# Design review: an antibody Fv against an ASCH domain-containing protein

An arginine on a target helix gives this site its character: a long, positively charged side chain that an antibody can meet with an acid, an aromatic ring, or both. The target is an ASCH domain-containing protein from Streptomyces, and the sequence shown may be one domain of it. The binder is an antibody Fv with a heavy and a light chain. Structures and binding outcomes here are all computed, not measured, and may be mistaken.

Target sequence: MTTLKRALLLSVHPQYAEAILLGTKTVEIRRQRVAVEPGIPLILYGTSPTKALLGAARIATVEVGHPDAIWELHHEHVGVDRVVFDRYVQAAPEVTALGIEEPITFAEPIPLARIRRALEFRPPQSYQYVSDSFVRDLVLRYPVAKELTKLMTESR

Starting design: VH: EVQLVESGGGLVQPGGSLRLSCAASGFTLSSYWIHWVRQAPGKGLEWVASINPKTGTTSYADSVKGRFTISADTSKNTAYLQMNSLRAEDTAVYYCAREGEDDEYDSGMVIAYLDYWGQGTLVTVSS VL: DIQMTQSPSSLSASVGDRVTITCRASQSIYDSLAWYQQKPGKAPKLLIYSANTLQSGVPSRFSGSRSGTDFTLTISSLQPEDFATYYCQQTLSSRWTFGQGTKVEIK

This is the structural model for those sequences.
Amino acid sequence: MTTLKRALLLSVHPQYAEAILLGTKTVEIRRQRVAVEPGIPLILYGTSPTKALLGAARIATVEVGHPDAIWELHHEHVGVDRVVFDRYVQAAPEVTALGIEEPITFAEPIPLARIRRALEFRPPQSYQYVSDSFVRDLVLRYPVAKELTKLMTESR
Amino acid sequence: EVQLVESGGGLVQPGGSLRLSCAASGFTLSSYWIHWVRQAPGKGLEWVASINPKTGTTSYADSVKGRFTISADTSKNTAYLQMNSLRAEDTAVYYCAREGEDDEYDSGMVIAYLDYWGQGTLVTVSS
Amino acid sequence: DIQMTQSPSSLSASVGDRVTITCRASQSIYDSLAWYQQKPGKAPKLLIYSANTLQSGVPSRFSGSRSGTDFTLTISSLQPEDFATYYCQQTLSSRWTFGQGTKVEIK
């Protein structure tokens, strides 16, 4: 019944974006609260040196907790060892675990230089919401992103 | 003009101790992870220890854990490697190196590469 | 730990030759690989990070590429100052590991 009206666009280091899109990393950790609801589409922006949209997925779960608890629950899915995790979370009292499903790799990256001009896009510091109209404009201009529309409908 | 200068190497007997220094200039030590990497004569590179000088967080290779201690004095812009219970296999040139910055994004977890290295200081452990 | 296997251990080449050095990771490391150049008696110098991105100030004759877990450093036209030992390093795991090195010698 309800069509989802927004997506999450996430800035991710290219190596972890690749891991997400291959399905070997199914949990993304952010050291601050990320105010998103489960079920929305996720768009991955690979940061420097890649600087491109790489693919999409669906946010399956959103969990906030103490780093130790999040590690205990999700360590097999975060795609890094404990030292890398600890380096990132440092002394944060809580972190957000984003569960990720339905990864879609674009057939080729969509470079920032092209999107910036066409859609007045600026990559976020960490994440941002984008409207369903932004997604539709992206897909119209860049057919490699066409499967993203499959994620814009409410799952279950 | 980023520079790292190691000092404190020398000849020491097995079981002895040395403290290496890594004096940083051209950047603020507390803004970067600092690493020690060693190279035994005629051999390749081996990571030894790491520190975040701002938080004091450290990590060590198994071969040195319990014997070596990495530390930093941000007021002197200097990192240190205290080496105790030295063994012949610790003989090496010891380099300090700076971990390169990521871009300005808060983009999740990352481990970066070593963008600047010091000249190295030779430690010889021999009876 | 992630093992990095370099080949060859050494090679001889002439100025102007195209040189290729290979590094294989024991598991996927994605693009998390750096290349370093080390001349005798000197510290290593970063050449390439993220598998194929040149560090600032590195000549364009150096390039990096990846195919799965195989990584390649290429010098398109070897210069006299390029005779050195080259190391790869994986940057995915915090327990950093380096390849054993490849010595490039003048023929």
């Amino acid at each position: 019944m309800t069509t989802l009206k927004r997506a999450l666009l996430l800035s991710v280091h290219p190596q972890y974006a690749e891991a997400i899109l291959l399905g070997t990393k199914t949990v993304e950790i952010r050291r601050q609260r990320v105010a998103v609801e489960p079920g929305i589409p996720l768009i991955l922006y690979g940061t420097s040196p890649t600087k491109a949209l790489l693919g999409a997925a669906r946010i399956a779960t959103v969990e906030v907790g103490h780093p130790d608890a999040i590690w205990e629950l999700h360590h097999e899915h975060v795609g890094v060892d404990r030292v890398v995790f600890d380096r990132y979370v440092q002394a944060a009292p809580e972190v957000t675990a984003l569960g990720i499903e339905e990864p879609i790799t674009f057939a080729e990256p969509i470079p920032l230089a092209r999107i910036r001009r066409a859609l007045e896009f600026r990559p976020p510091q960490s994440y941002q919401y984008v409207s369903d109209s932004f997604v539709r404009d992206l897909v119209l201009r860049y057919p490699v992103a066409k499967e993203l529309t499959k994620l814009m409908t409410e799952s279950r | 003009e980023v520079q790292l200068v190691e000092s404190g190497g020398g000849l020491v007997q097995p079981g002895g101790s040395l403290r290496l220094s890594c004096a940083a200039s051209g950047f603020t030590l507390s803004s970067y992870w600092i690493h020690w990497v060693r190279q035994a004569p005629g051999k390749g590179l081996e990571w030894v220890a790491s520190i975040n000088p701002k938080t004091g967080t450290t990590s060590y290779a198994d071969s040195v854990k319990g014997r070596f201690t990495i530390s930093a004095d941000t007021s002197k812009n200097t990192a240190y490697l205290q080496m105790n219970s030295l063994r012949a296999e610790d003989t090496a040139v010891y380099y300090c190196a700076r971990e390169g910055e990521d871009d300005e994004y808060d983009s999740g977890m990352v481990i970066a590469y070593l963008d600047y290295w010091g000249q190295g200081t030779l430690v010889t452990v021999s009876s | 730990d992630i093992q990095m296997t370099q080949s060859p251990s050494s090679l001889s080449a002439s100025v102007g030759d195209r040189v290729t050095i290979t590094c294989r990771a024991s598991q996927s490391i994605y693009d998390s690989l750096a290349w370093y150049q080390q001349k005798p008696g000197k510290a290593p110098k970063l050449l390439i990070y993220s598998a194929n991105t040149l560090q600032s100030g590195v000549p364009s004759r150096f390039s990096g590429s990846r195919s799965g877990t195989d990584f390649t450093l290429t010098i398109s036209s070897l210069q006299p100052e390029d005779f050195a030992t080259y190391y790869c390093q994986q940057t995915l795991s915090s327990r950093w590991t380096f390849g054993q090195g490849t010595k490039v010698e003048i023929k």

Numbering runs sequentially along each chain. The arginine is target Arg87. In the starting model, heavy Glu99 formed a salt bridge with it and heavy Trp33 packed against it. Heavy Asp106 paired with target Arg31, while light Tyr30 lay over target Gln15, Glu18, Ala19 and Leu22. Each candidate below changed two binder residues and was compared with the working design, the best one so far.

## 1. Heavy Tyr105 and Ser107

The first candidate carried heavy p.Tyr105Ile and heavy p.Ser107Val. Tyr105 had packed on target Thr47, Pro123 and Gln125, and Ser107 on target Val12 and His13.

For binding to the target, the pair was predicted to be detrimental, so the working design stayed as it was. Neither new side chain was placed reliably. Isoleucine lacks tyrosine's ring and valine is bulkier than serine; either may have hurt.

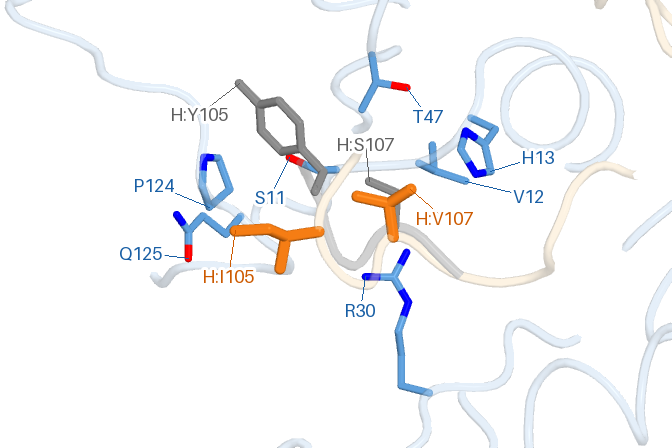
Heavy p.Tyr105Ile and p.Ser107Val near target Val12, His13, Thr47 and Gln125, with old side chains gray, new ones orange and target residues blue. These views use one predicted model apiece and draw its polar contacts as dashes; a bond that most other predictions lack is treated as absent in the text.

## 2. Heavy Val110 and Ile111

This candidate combined heavy p.Val110Ala and heavy p.Ile111Pro. Val110 had packed on target His13, and Ile111 on target Val84.

Variant p.Val110Ala with p.Ile111Pro on the binder: predicted affinity decreased relative to the working design, which was kept. The model gave no dependable view of the new contacts. Alanine is smaller than valine, so lost packing is one plausible cause.

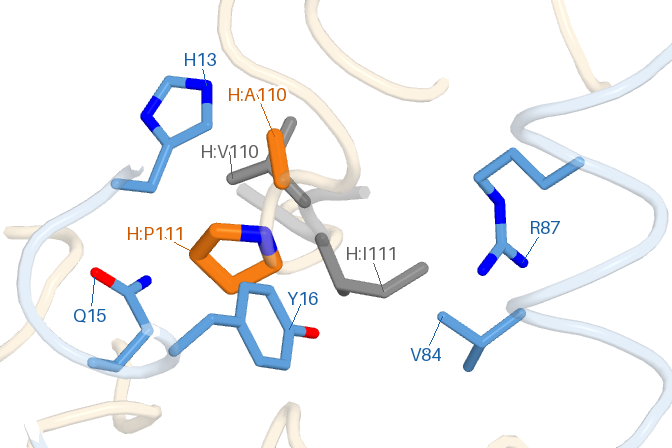
Heavy p.Val110Ala and p.Ile111Pro beside target His13, Tyr16, Val84 and Arg87.

## 3. Light Asp31 and Ser94

Here the changes were light p.Asp31Glu and light p.Ser94Leu. Asp31 sat close to target Glu18, a like charge. Ser94 hydrogen-bonded to target Asp81, partly through its backbone, and packed on target Val83.

Light p.Asp31Glu with p.Ser94Leu, predicted call: worse. The working design was unchanged. The new contacts could not be read with confidence, but leucine's side chain cannot hydrogen-bond to Asp81 as serine's can, which may have contributed.

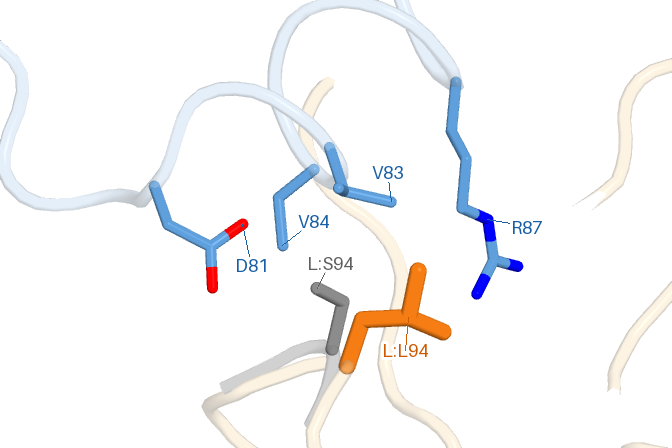
Light p.Ser94Leu, laid onto the earlier design's pose, near target Asp81 and Val83.

## 4. Heavy Asp103 and light Leu92

The next candidate joined heavy p.Asp103Leu to light p.Leu92Tyr. Both old residues were marginal: Asp103 grazed target Thr47, and Leu92 made slight contact with target Tyr16 and Val84.

With both changes in place, affinity for the target was expected to increase, and by a wide margin. The candidate became the working design. Tyr92 now packed on target Asp81 and hydrogen-bonded to it, while the backbone of Leu103 hydrogen-bonded to target Arg31. Heavy Asp106 gained packing and a hydrogen bond with target Tyr88; light Tyr30 lost its packing on Glu18, and light Ser94 lost a hydrogen bond to Asp81. Tyrosine offers both a ring and a hydroxyl where leucine offered neither, a likely but unisolated part of the gain.

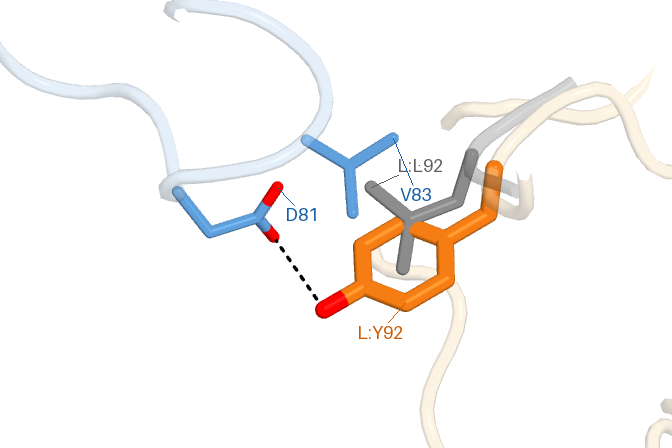
Light p.Leu92Tyr near target Asp81 and Val83, with the old binder laid onto the new pose.

## 5. Heavy Leu103 and Ala112

This candidate paired heavy p.Leu103Tyr with heavy p.Ala112Trp. Leu103 held target Arg31 through its backbone, and Ala112 only brushed target Arg87.

For binding to the target, the combination was predicted to be strongly detrimental, and the working design stood. No trustworthy placement emerged for either residue. Tryptophan is far larger than alanine, so crowding near Arg87 is a reasonable suspicion.

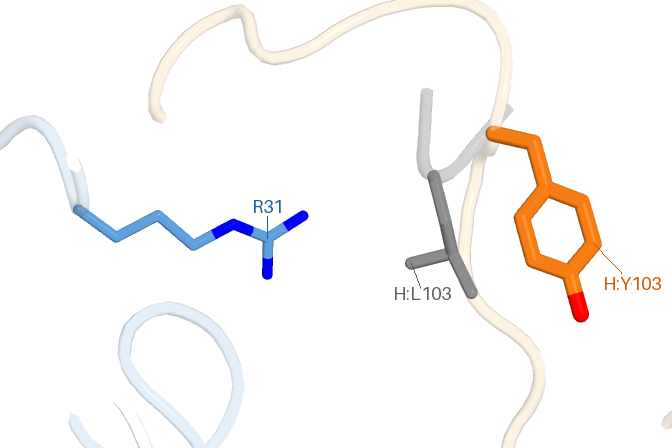
Heavy p.Leu103Tyr near target Arg31.

## 6. Heavy Leu103 and Gly108

Heavy p.Leu103Asn was tried alongside heavy p.Gly108Glu. Leu103 still had its backbone bond to target Arg31. Gly108 lay lightly against target His13, Glu28, Ile29, Arg30 and Tyr88.

Variant p.Leu103Asn with p.Gly108Glu on the binder: predicted affinity decreased sharply relative to the working design, which was retained. The new contacts remained unresolved. Glycine has no side chain, so any larger residue at 108 may have struggled for room among those neighbors.

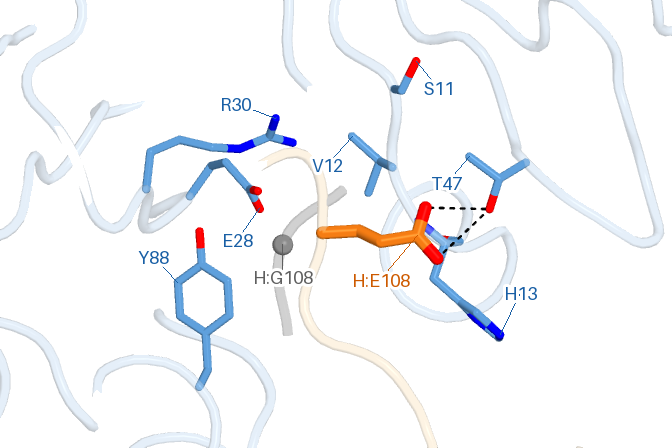
Heavy p.Gly108Glu among target His13, Glu28, Arg30 and Tyr88.

## 7. Heavy Glu101 and Ser107

The changes were heavy p.Glu101Phe and heavy p.Ser107Arg. Glu101 packed on target His13. Ser107 packed on target Ser11 and His13, and its backbone hydrogen-bonded to target Arg30.

Heavy p.Glu101Phe with p.Ser107Arg, predicted call: much worse. The working design was not replaced. The model was too uncertain to show what the new side chains met. Arginine is much bulkier than serine, which may have disturbed the close fit at 107.

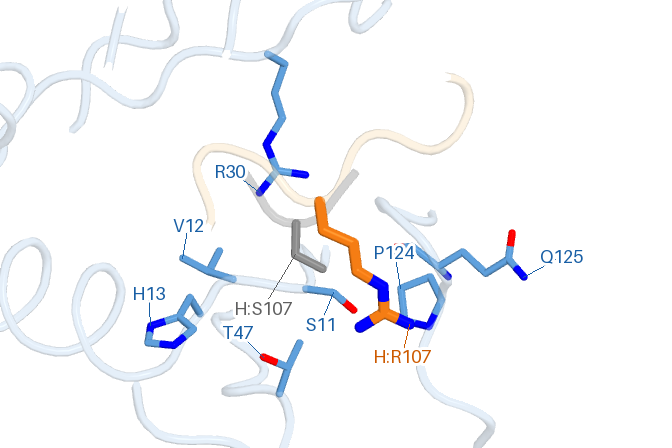
Heavy p.Ser107Arg beside target Ser11, His13, Arg30 and Thr47.

## 8. Heavy Glu101 and Met109

Heavy p.Glu101Val came together with heavy p.Met109Phe. Glu101 packed on target His13, and Met109 on target Ile29, Val80, Val84, Phe85 and Tyr88.

In the event of these two changes, affinity for the target was predicted to increase greatly, and they entered the working design. The binder shifted on the target. Val101 now packed on target Gln90, and Phe109 on target His13, Tyr16 and Val84. Heavy Trp33 gained packing on target Val83 and Asp86, and heavy Thr55 a hydrogen bond to Asp86. The backbone bonds of Leu103 to Arg31 and of Asp106 to Ser126 were lost, as was Val110's packing on His13. Phenylalanine's ring probably suits the aromatic His13 and Tyr16, though the share due to each change is unknown.

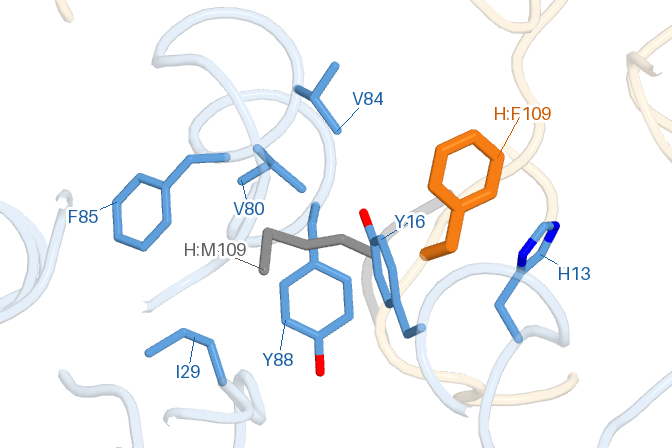
Heavy p.Met109Phe near target His13, Tyr16, Val84 and Tyr88.

## 9. Light Tyr30 and Ser94

This candidate held light p.Tyr30Gln and light p.Ser94Phe. Tyr30 now packed on target His13, Pro14, Gln15 and Pro49; Ser94 hydrogen-bonded to target Asp81 and packed on Val83.

For binding to the target, the pair was predicted to be detrimental, leaving the working design in place. Gln30 kept only faint contact with target Gln15 and Gly79, although Phe94 packed on target Val83, Asp86 and Arg87. The pose moved again: heavy Trp33 lost Val83 and Asp86, and heavy Thr55 exchanged Asp86 for Gln90. Glutamine has no aromatic ring, which may explain the loss of packing at 30.

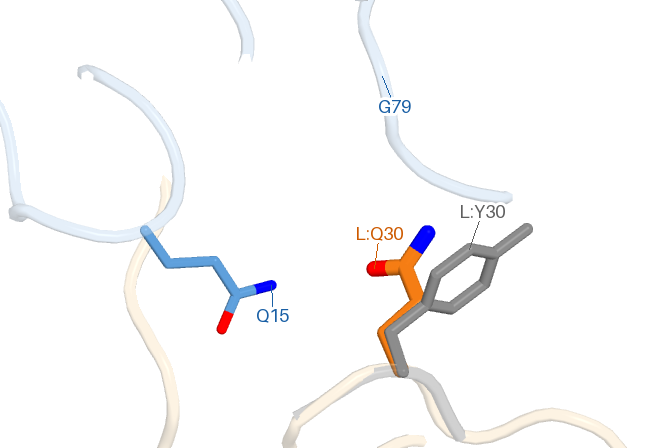
Light p.Tyr30Gln near target Gln15 and Gly79, with the old binder laid onto the new pose.

## 10. Heavy Ser107 and light Tyr30

Heavy p.Ser107Thr was combined with light p.Tyr30Met. Ser107 packed on target Val12, His13 and Thr47 and shared a backbone-to-backbone hydrogen bond with His13. Tyr30 covered target His13, Pro14, Gln15 and Pro49.

Variant p.Ser107Thr with p.Tyr30Met on the binder: predicted affinity decreased steeply relative to the working design, which was kept. Thr107 packed on target Ser11 and Thr47 and bonded to Arg30 through its backbone, but the link to His13 was gone. Met30 found no lasting contact. Heavy Thr55 also lost its bond to Asp86. Methionine, though hydrophobic, lacks tyrosine's flat ring, a possible reason for the lost contact at 30.

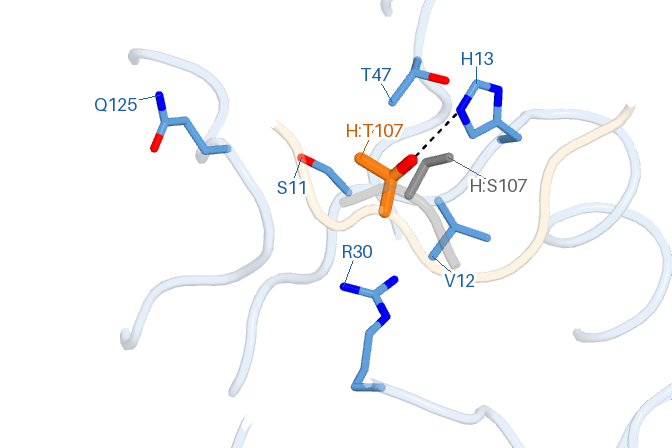
Heavy p.Ser107Thr near target Ser11, Val12, His13 and Thr47.

## 11. Heavy Glu104 and light Ser93

The changes were heavy p.Glu104Lys and light p.Ser93Tyr. Both sites were peripheral: Glu104 skimmed target Gln125, and Ser93 skimmed target Arg87.

Heavy p.Glu104Lys with light p.Ser93Tyr, predicted call: better. The candidate became the working design. Lys104 still touched Gln125 only lightly, and Tyr93 had no steady contact. Nearby, light Tyr92 gained packing and a hydrogen bond with target His13, and heavy Thr55 packed on Asp86; light Ser94 lost its contacts with Asp81 and Val83, and Phe109 lost Val84. The new residues' own contacts do not explain the gain.

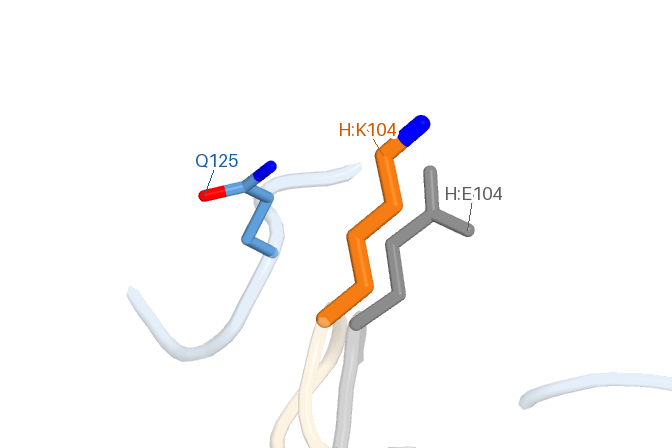
Heavy p.Glu104Lys near target Gln125.

## 12. Heavy Leu103 and Lys104

This candidate introduced heavy p.Leu103Glu and heavy p.Lys104Ser. Leu103 made glancing contact with target Arg31 and Gln90, and Lys104 with target Gln125.

With these changes, affinity for the target was expected to decrease, so the working design remained. Glu103 still only grazed Arg31, despite its opposite charge, and Ser104 only grazed Gln125. Light Tyr92 lost its hydrogen bond to His13, while heavy Asp106 gained packing on Ser126. These small shifts do not clearly account for the result.

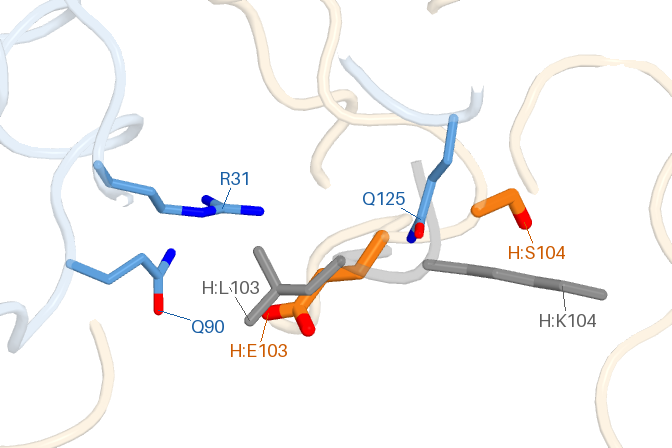
Heavy p.Leu103Glu and p.Lys104Ser near target Arg31, Gln90 and Gln125.

## 13. Heavy Thr57 and Ser107

Heavy p.Thr57Asp was paired with heavy p.Ser107Tyr. Thr57 packed on target Val83 and hydrogen-bonded to Asp86. Ser107 packed on target Val12, His13 and Thr47, with backbone bonds to His13 and Arg30.

For binding to the target, the pair was predicted to be highly detrimental, and the working design was left alone. Tyr107 packed on target Ser11, Val12, Thr47 and Gln125 and kept the His13 backbone bond, but not the one to Arg30. Heavy Trp33 and Thr55 lost their contacts with Asp86. Asp57 sat close to Asp86, and repulsion between these two negative charges is a likely contributor.

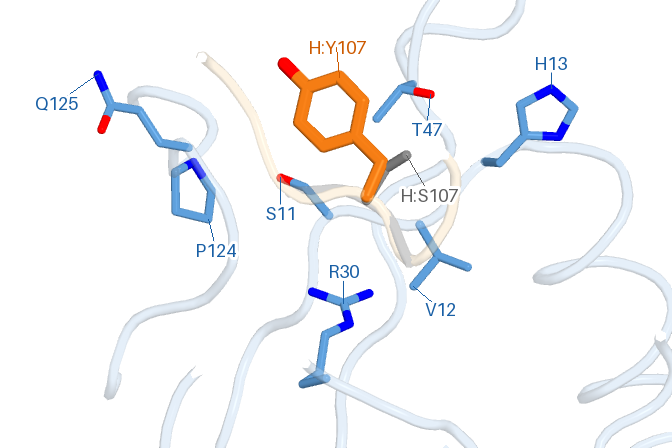
Heavy p.Ser107Tyr among target Val12, His13, Thr47 and Gln125.

## 14. Heavy Gly108 and light Tyr30

This candidate carried heavy p.Gly108Arg and light p.Tyr30Gly. Gly108 rested lightly against target Tyr16, Glu28, Ile29, Arg30 and Tyr88, and Tyr30 packed on target His13, Pro14, Gln15 and Pro49.

Variant p.Gly108Arg with p.Tyr30Gly on the binder: predicted affinity decreased greatly relative to the working design, which stood. No contact could be assigned confidently to either new residue. Glycine at 30 removes the whole tyrosine side chain, a probable cost, though bulk at 108 may matter as well.

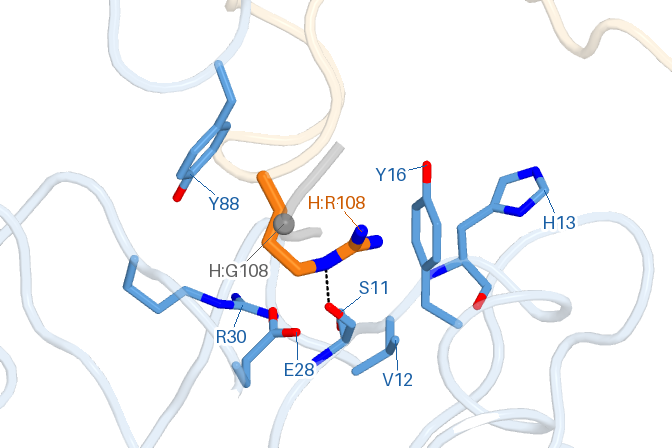
Heavy p.Gly108Arg near target His13, Tyr16, Glu28 and Tyr88.

## The final design

The best design overall was the one reached with candidate 11. It carries heavy p.Glu101Val, p.Asp103Leu, p.Glu104Lys and p.Met109Phe, and light p.Leu92Tyr and p.Ser93Tyr. It was predicted to bind far better than the starting design.

Final design: VH: EVQLVESGGGLVQPGGSLRLSCAASGFTLSSYWIHWVRQAPGKGLEWVASINPKTGTTSYADSVKGRFTISADTSKNTAYLQMNSLRAEDTAVYYCAREGVDLKYDSGFVIAYLDYWGQGTLVTVSS VL: DIQMTQSPSSLSASVGDRVTITCRASQSIYDSLAWYQQKPGKAPKLLIYSANTLQSGVPSRFSGSRSGTDFTLTISSLQPEDFATYYCQQTYYSRWTFGQGTKVEIK

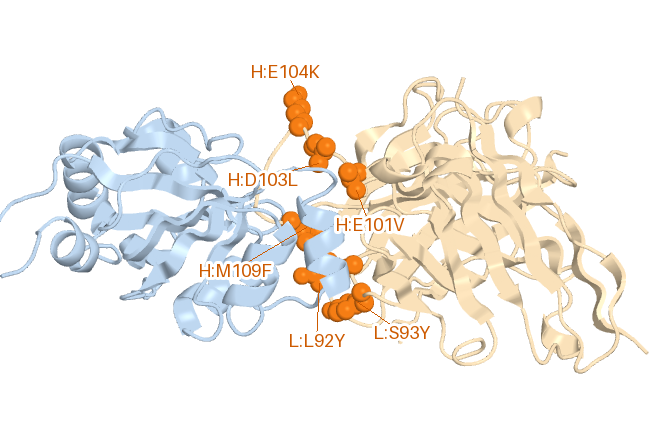
The whole final complex, with the target pale blue, the binder pale orange and the side chains that differ from the start shown as orange spheres.

## What this target wants from a binder

The predictions favor an acid and an aromatic for target Arg87: heavy Glu99 and Trp33 fill these roles in the final model, though neither was varied. Around target His13 they favor rings. Light Tyr30 outperformed glutamine, methionine and glycine, always in paired changes, while light Tyr92 and heavy Phe109 arrived in pairs that improved the prediction.

Heavy Ser107 and Gly108 appear to need to stay small. Valine, arginine, threonine and tyrosine at 107, and glutamate and arginine at 108, all came in losing pairs. Near target Asp86, heavy Thr55 and Thr57 suit the site as neutral, polar residues; an added acid at 57 is best avoided.

Heavy Val101 and Leu103 belong to favored combinations, but their own contacts are modest and their separate value is unproven. The same caution covers heavy Lys104 and light Tyr93. Testing these changes singly would show which ones matter.